A cysteine lies among the greasy side chains of one helix in the ribosomal processing protease Prp, our target. That helix and the neighbouring strands form the surface offered to our binder, a nanobody. Nothing here is measured in an experiment: the structures and the effects on binding are all computed.

The target sequence is MIAVRVREDGIEISGHANYAEAGKDIVCAGVTALTQTLIRSLEHLTRDEIKYEISPGRADIHCGDLSEEGKLLVDSFFIGICQIASEFSEHVNIVQAGPEPKPREGQTKLGSAPGGAERRTL

The starting nanobody is QVKLEESGGGSVQTGGSLRLTCAASGRTDSIFFTGWFRQAPGKEREFVSGILLGDVLFGYADSVKGRFTISRDNAKNTVDLQMNSLKPEDTAIYYCAATTSFSFIRKPEEFDYWGQGTQVTVSS

Modelled complex:
Amino acid sequence: MIAVRVREDGIEISGHANYAEAGKDIVCAGVTALTQTLIRSLEHLTRDEIKYEISPGRADIHCGDLSEEGKLLVDSFFIGICQIASEFSEHVNIVQAGPEPKPREGQTKLGSAPGGAERRTL
Amino acid sequence: QVKLEESGGGSVQTGGSLRLTCAASGRTDSIFFTGWFRQAPGKEREFVSGILLGDVLFGYADSVKGRFTISRDNAKNTVDLQMNSLKPEDTAIYYCAATTSFSFIRKPEEFDYWGQGTQVTVSS
């Protein structure tokens, strides 16, 4: 099963759909295409500061404060994921991960917003 | 833009069942995520369950797993919460909430639209 795990600071996509054999799994291919499109679209179509890590069977995206354009791209990603999950509910799910924020007290956040002196984030 | 109205609350004994309904009106095609929250006396409003586009379940609070079931009727623009095996600790005001964009967290401040709430009381 692929898990799309939602955190306060981003998205982790991990696991295998196990819908078909490696190289023929259209569910894995679809999720991968949506994931890569999200990452590349955030990089090319927004000025948002994002970080990501890719490894076999896992993508981890950190996207703290998003612009309106970035939020739209995330919405588009989840529209696509929901479409796949609704058709292949035994192979893809969306879950909330526990709160694992990566705050640094008193530090400037990526994304260069001159953000307020808000405690905790945000 | 979007208006939410809850119904189906009431009083039941421990072990009983209730079905809550959240009816949406207005620009309902813009709803991304509909959820149920509850607030017990003296406590913070907490997430209970939610449903995404395409009837995709977003999850249940641990305290209600196996007892509560969320579902959507797109023809009626309603989201229902079937509550079985009710316990006194389920006593709360239950709120329907919705967003028009994805929210990274299931906290009240991330929801754009709220119903007025419906009381559920579970007696011993």
């Amino acid at each position: 099963m692929i898990a799309v795990r939602v955190r306060e600071d981003g998205i982790e996509i991990s696991g295998h759909a196990n819908y078909a054999e490696a190289g023929k799994d259209i569910v894995c291919a679809g999720v991968t295409a949506l994931t890569q499109t999200l990452i590349r679209s955030l990089e090319h179509l927004t000025r948002d500061e994002i970080k990501y890590e890719i490894s076999p069977g896992r993508a981890d995206i950190h996207c703290g404060d998003l612009s309106e354009e970035g939020k739209l791209l995330v919405d588009s990603f989840f529209i696509g994921i929901c479409q796949i999950a609704s058709e292949f509910s035994e192979h893809v799910n969306i879950v909330q991960a526990g709160p694992e924020p990566k705050p640094r007290e008193g530090q400037t956040k990526l994304g260069s917003a001159p953000g307020g002196a808000e405690r905790r984030t945000l | 833009q979007v208006k939410l109205e809850e119904s189906g609350g009431g009083s039941v004994q421990t072990g009983g069942s209730l079905r809550l309904t959240c009816a949406a009106s207005g620009r309902t095609d813009s709803i991304f995520f509909t959820g149920w929250f509850r607030q017990a006396p003296g406590k913070e409003r907490e997430f209970v369950s939610g449903i995404l586009l395409g009837d995709v379940l977003f999850g249940y609070a641990d305290s209600v797993k196996g007892r509560f079931t969320i579902s959507r009727d797109n023809a009626k623009n309603t989201v229902d919460l079937q509550m079985n095996s009710l316990k006194p600790e389920d006593t709360a005001i239950y709120y329907c909430a919705a967003t028009t964009s994805f929210s990274f967290i299931r906290k009240p401040e991330e929801f754009d639209y709220w119903g007025q709430g419906t009381q559920v009381t579970v007696s011993s």

Numbering runs sequentially along each chain, with no antibody scheme. The cysteine is the target's Cys82. Around it, the binder's CDR2 places Leu52, Leu53 and Val56, with Phe58 on the target's strand residues Val6 and Ile94. From CDR1, Phe32 rests on the helix at Asp75, Phe78 and Ile79. From CDR3, Phe102 also meets the helix, while Phe104 sits among the target's Val6, Ile11, Leu66 and Val74. Every substitution is in the binder, and each variant is compared with the parent, the best design up to that point.

How do F32N, I105K and R106S alter the way the nanobody recognises the target? Predicted recognition worsens greatly, and the variant has no reliable placement. In the parent, Phe32 covers part of the target helix, Ile105 touches the target's Glu8, and Arg106 hydrogen-bonds to its Gln96. Trading a ring for a small amide on a greasy surface may be costly, but the three effects cannot be separated.

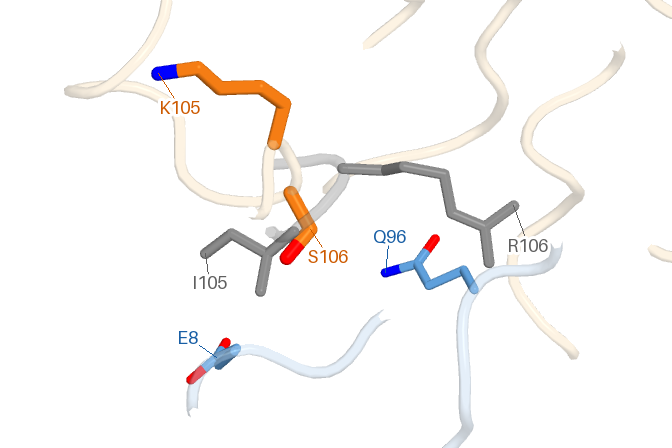
R106S and I105K near the target's Glu8 and Gln96, with old side chains gray, new ones orange and target residues blue. Throughout, dashed lines are the polar contacts of just the one model drawn; some don't hold up in repeat predictions, and the text doesn't count them.

Which binds more strongly, the parent or a variant with S103T and R106L? The variant is predicted to, and it becomes the parent. Ser103 has no lasting contact, whereas threonine, one methyl larger, reaches the target's Lys71. Leu106 gives up the hydrogen bond to the target's Gln96 but still leans on it, so that bond seems dispensable. The binder's Phe58 also picks up the target's Val95.

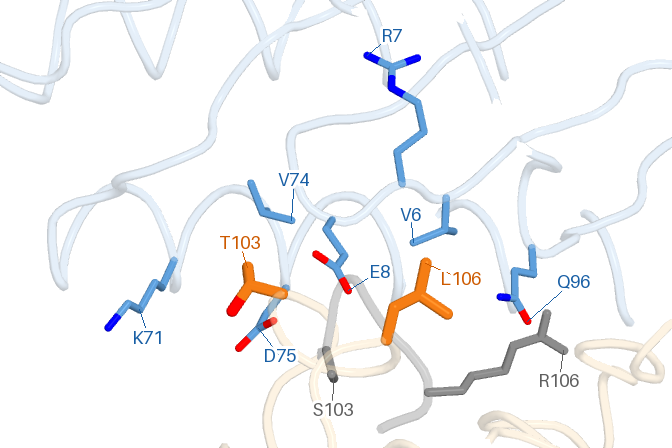
R106L and S103T with the target's Val6, Glu8, Lys71, Asp75 and Gln96.

Would L52M with T103E help or hurt the interaction? It is expected to hurt, so the parent stays. Met52 touches the target's Cys82 and Ile94 just as leucine does. Glu103, although opposite in charge to the target's Lys71, loses threonine's contact with it, and the binder's Phe32 slips off the target's Asp75. These losses point toward position 103 without clearing the methionine.

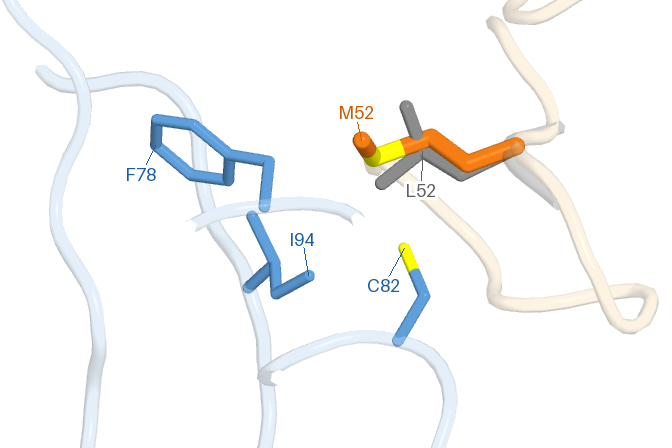
L52M beside the target's Phe78, Cys82 and Ile94.

Should we prioritize G54D with F102M when choosing binders to make? Yes: predicted binding rises, and both are carried forward. Gly54 only grazes the target's Ser86, while Asp54 hydrogen-bonds to it through the binder's backbone. Perhaps replacing a flexible glycine steadies the loop. Met102 keeps phenylalanine's backbone hydrogen bond to the target's Asp75 and its contact with Phe78, so a ring appears unnecessary there.

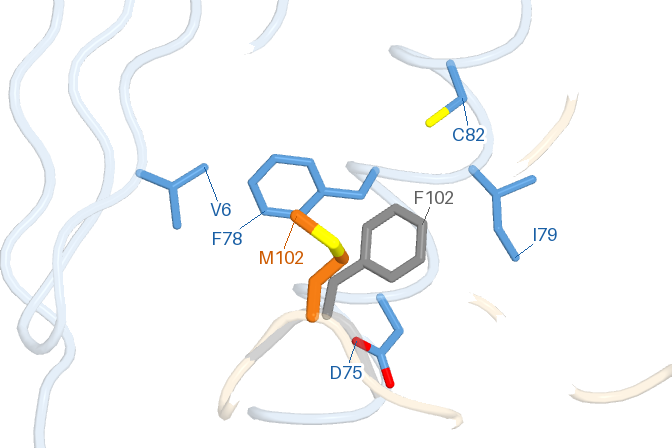
F102M among the target's Val6, Asp75, Phe78, Ile79 and Cys82.

What happens to binding if we go with S30R, L53I and K107R? It improves in the prediction, and all three enter the parent. Leu53 by now touches only the target's Cys82, whereas Ile53 also reaches Ile79, so branching nearer the backbone may suit this stretch of helix. Arg107 rests on the target's Glu8 as lysine does, and position 30 stays out of contact. Only Ile53 shows a new contact, though it is not tested alone.

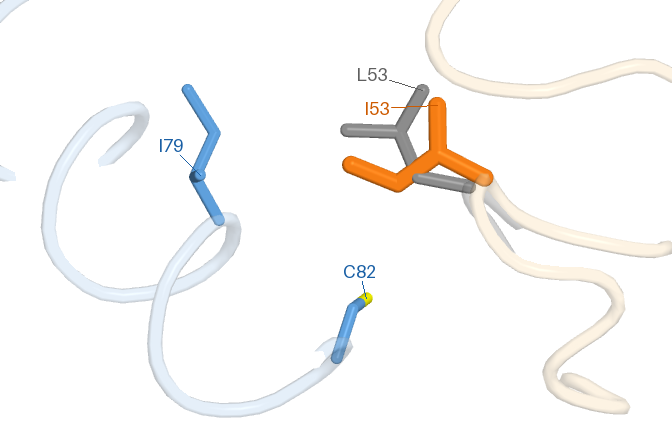
L53I against the target's Ile79 and Cys82.

What do D54H and L57F do to recognition? The modelled recognition worsens, and neither is kept. His54 lies against the target's Cys82 and Ser86 and hydrogen-bonds to Gln83, but the backbone hydrogen bond from Asp54 to Ser86 is gone. Position 57 only brushes the target's Ile94 with either side chain. The new contacts may not repay the lost bond, or the added bulk may disturb CDR2.

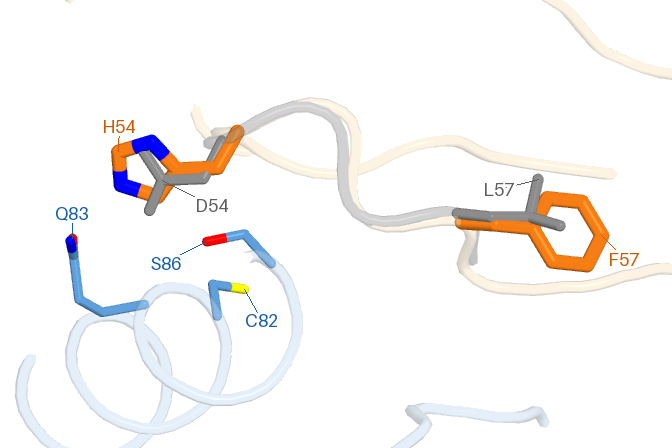
D54H and L57F near the target's Cys82, Gln83 and Ser86.

How does a variant with I105V, P108I and E109D rank against the parent? The two look equivalent in predicted strength, so we keep the parent. Isoleucine and the smaller valine at 105 both just skim the target's Val6, and positions 108 and 109 make no stable contact before or after. There is apparently little here to lose.

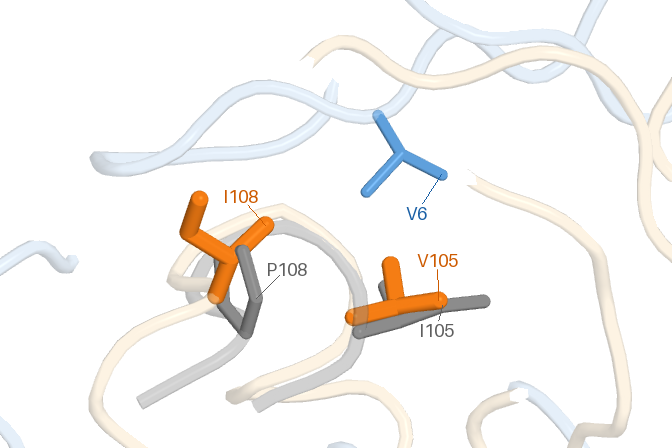
I105V and P108I with the target's Val6.

Would F32L, V56N and R107G help or hurt? They are predicted to hurt badly, and all are dropped. Leu32 keeps the target's Asp75 and Ile79 but loses Phe78. Asn56 hydrogen-bonds to the backbone of the target's Cys82, yet gives up valine's contacts with Ala85 and Ser86. Gly107 hardly reaches the target's Glu8. The whole binder shifts: its Phe58 leaves the strands, and its framework residues Phe37, Arg45 and Phe47 meet the target's Pro103 or Glu100. These new contacts seem a poor exchange for the old fit.

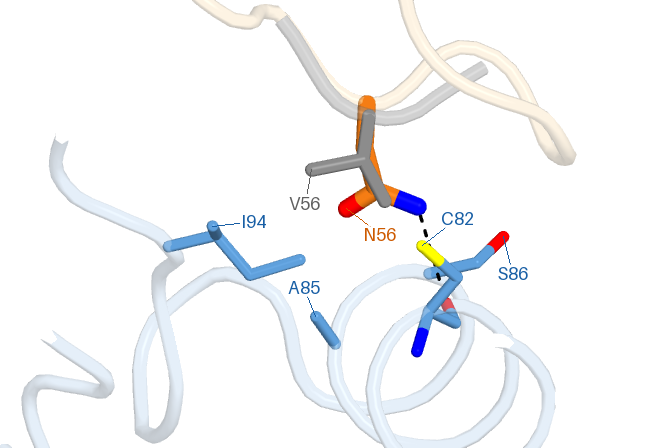
V56N near the target's Cys82, Ala85, Ser86 and Ile94, with the parent overlaid on the variant's pose.

Do D29S and I31L deserve priority? Not particularly: computed binding is about the same, and the parent stands. Neither CDR1 position holds on to the target with its old or new side chain, which is probably why removing a charge and reshaping a hydrocarbon matter so little.

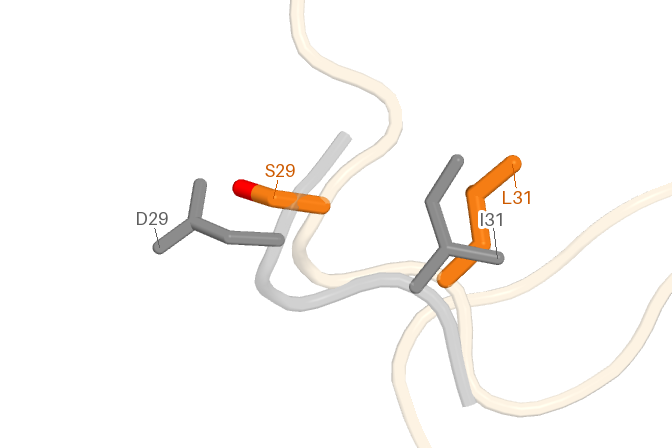
D29S and I31L, with no target residue near enough to draw.

What happens if we choose P108I and F111Y? Predicted binding is roughly unchanged, and neither is adopted. Both CDR3 positions remain off the interface, so the added tyrosine hydroxyl finds no steady partner on the target. For a second time, the binder appears to tolerate losing Pro108.

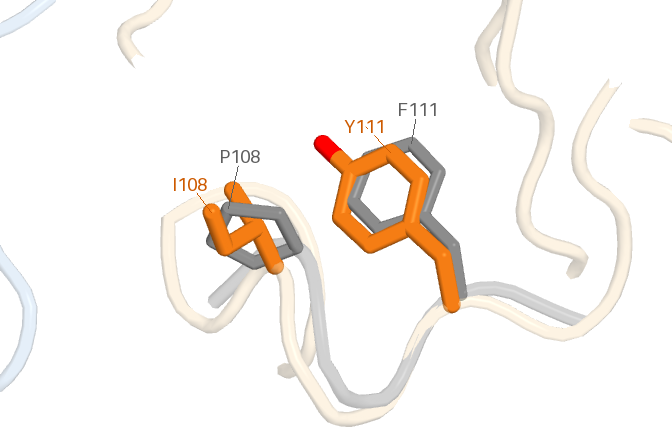
P108I and F111Y, with no target residue in drawing range.

How do F58L, F104Y and R107Y alter recognition? It is predicted to worsen, so the parent remains. Phe58 spans the target's Val6, Ile94, Val95 and Gln96, while leucine keeps only Ile94 and Val95, suggesting that a flat ring covers these strands better. Phe104, which in this parent touches just the target's Lys71, loses that contact as tyrosine. Tyr107 leaves the target's Glu8 for Gly64 and the backbone of Asp65. The binder also moves, and its Leu106 comes away from the target's Arg7 and Gln96, so the blame is hard to assign.

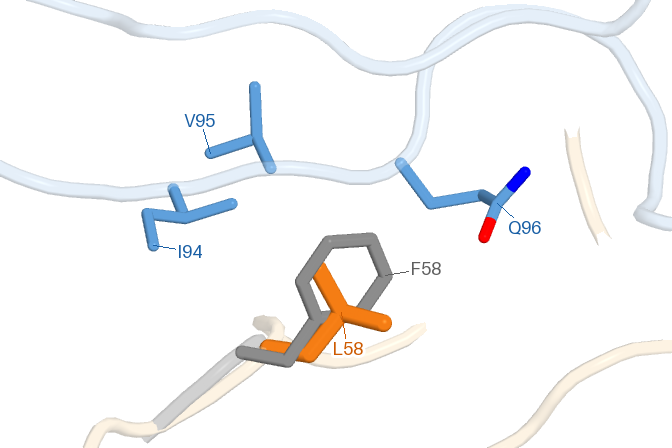
F58L by the target's Ile94, Val95 and Gln96, with the parent overlaid on the variant's pose.

Rank L57I, F104D and I105W against the parent: which binds more strongly? The variant is predicted to be stronger, and it takes over as parent. Where Ile105 skims the target's Val6, tryptophan settles among Val6, Ile11, Cys63, Val74 and Phe78 and along the turn from Glu8 to Gly10. This is much of the pocket that Phe104 fills in the starting design. Asp104 lets go of the target's Lys71, the binder's Leu106 leaves the strands, and Ile57 still only brushes the target's Ile94. Burying the broad indole ring is the likeliest source of the gain, although its companions may contribute.

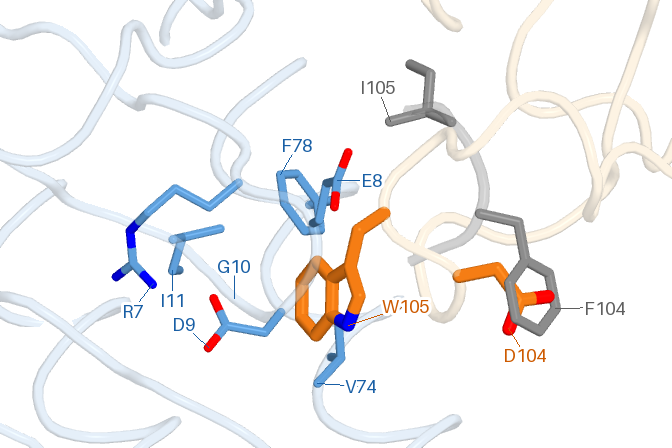
I105W and F104D near the target's Glu8, Ile11, Val74 and Phe78, with the parent overlaid on the variant's pose.

Would V56L, S101K and R107N help or hurt? They are expected to hurt severely; no trustworthy pose emerges, and we discard them. In the parent, Val56 nestles among the target's Cys82, Ala85, Ser86 and Ile94, Ser101 hydrogen-bonds to the target's Asp75, and Arg107 bonds to the backbone of its Glu8. Longer side chains at 56 and 101 might crowd the interface, and a shorter one at 107 might fall short, but without a pose these are guesses.

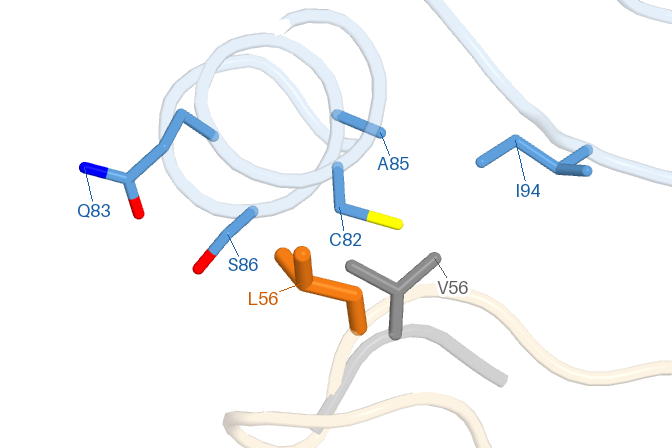
V56L near the target's Cys82, Ala85, Ser86 and Ile94, with the variant overlaid on the parent's pose.

Should F32L with V56L be a priority? No: predicted binding falls sharply, and the parent is retained. Leu32 again loses the target's Phe78, touching Asp75 and Ile79. Leu56 keeps its helix contacts but loses the target's Ile94, and the binder's Asp54 no longer bonds to the target's Ser86. Both substitutions preserve hydrophobicity, so shape probably matters, though we cannot tell which position costs more.

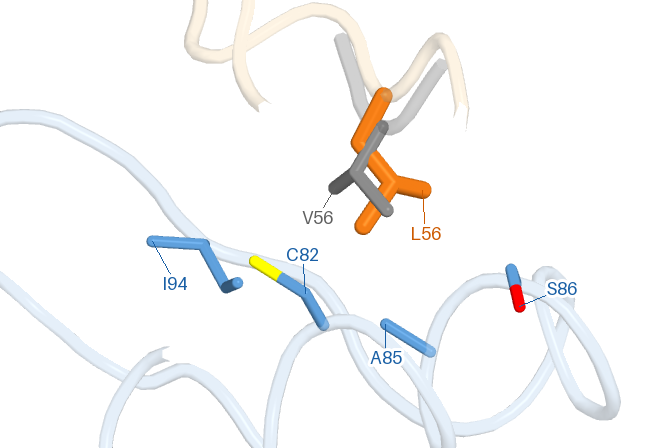
V56L among the target's Cys82, Ala85, Ser86 and Ile94.

What happens to binding with D54S, M102V and T103Q? It becomes much weaker in the prediction, and none is kept. Ser54 retains the backbone bond to the target's Ser86 and adds a hydrogen bond to Gln83. Val102 keeps methionine's contacts and gains the target's Val74, while Gln103 holds Lys71 but loses threonine's contact with Val74. These local changes hardly explain so large a drop. However, the binder shifts and its Trp105 pulls away from the target's Glu8, Asp9 and Gly10, so the cost may lie in unseating the tryptophan.

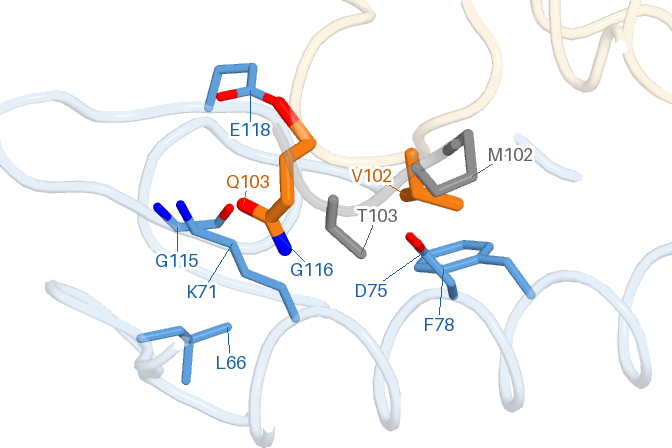
T103Q and M102V near the target's Leu66, Lys71, Asp75 and Phe78, with the parent overlaid on the variant's pose.

How do F58Y and S101N alter recognition? Predicted recognition is essentially unchanged, and the parent stays. Tyr58 covers the same target strand residues as phenylalanine, consistent with the ring being what counts. Asn101 loses serine's hydrogen bond to the target's Asp75, which suggests that bond is worth little, unless the tyrosine compensates.

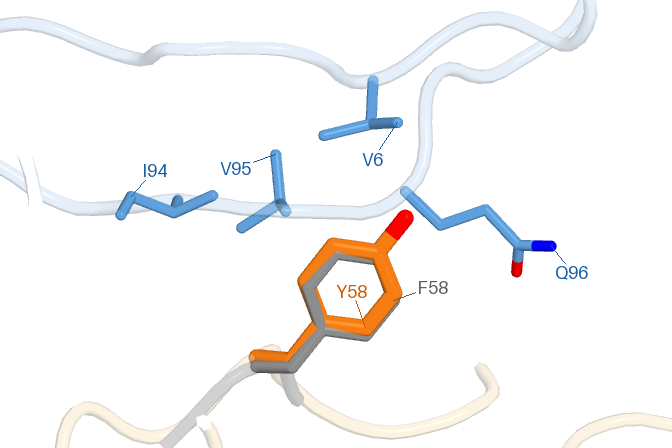
F58Y over the target's Val6, Ile94, Val95 and Gln96.

The best design overall therefore carries S30R, L53I, G54D, L57I, F102M, S103T, F104D, I105W, R106L and K107R. It is predicted to bind far better than the starting nanobody, and its interface is modelled with confidence.

Its sequence is QVKLEESGGGSVQTGGSLRLTCAASGRTDRIFFTGWFRQAPGKEREFVSGILIDDVIFGYADSVKGRFTISRDNAKNTVDLQMNSLKPEDTAIYYCAATTSMTDWLRPEEFDYWGQGTQVTVSS

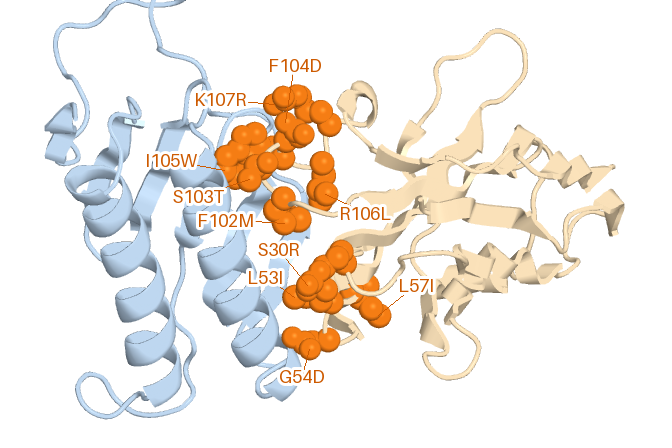
The final complex, with the target pale blue, the binder pale orange and side chains that differ from the start as orange spheres.

So what does this target want? The predictions favor a well-fitted hydrophobic surface: tryptophan at binder position 105 in the pocket by the target's Ile11 and Val74, phenylalanine at 32 on the target's Phe78 and Ile79, and phenylalanine or tyrosine at 58 across the strands. Around the target's Cys82, they favor the binder's Leu52, Ile53 and compact Val56. The binder's Asp54 and Met102 supply backbone hydrogen bonds to the helix, its Thr103 fits against the target's Lys71 and Val74, and its Arg107 reaches the target's Glu8.

With the caution that substitutions always come in groups, the predictions argue against removing the ring at 32 or 58, replacing Val56 with leucine or asparagine, putting a longer polar side chain at 103, or giving up Arg107. The changes tried at 29, 31, 108, 109 and 111 offer little, and an extra hydrogen bond is not expected to rescue a binder that has lost its fit.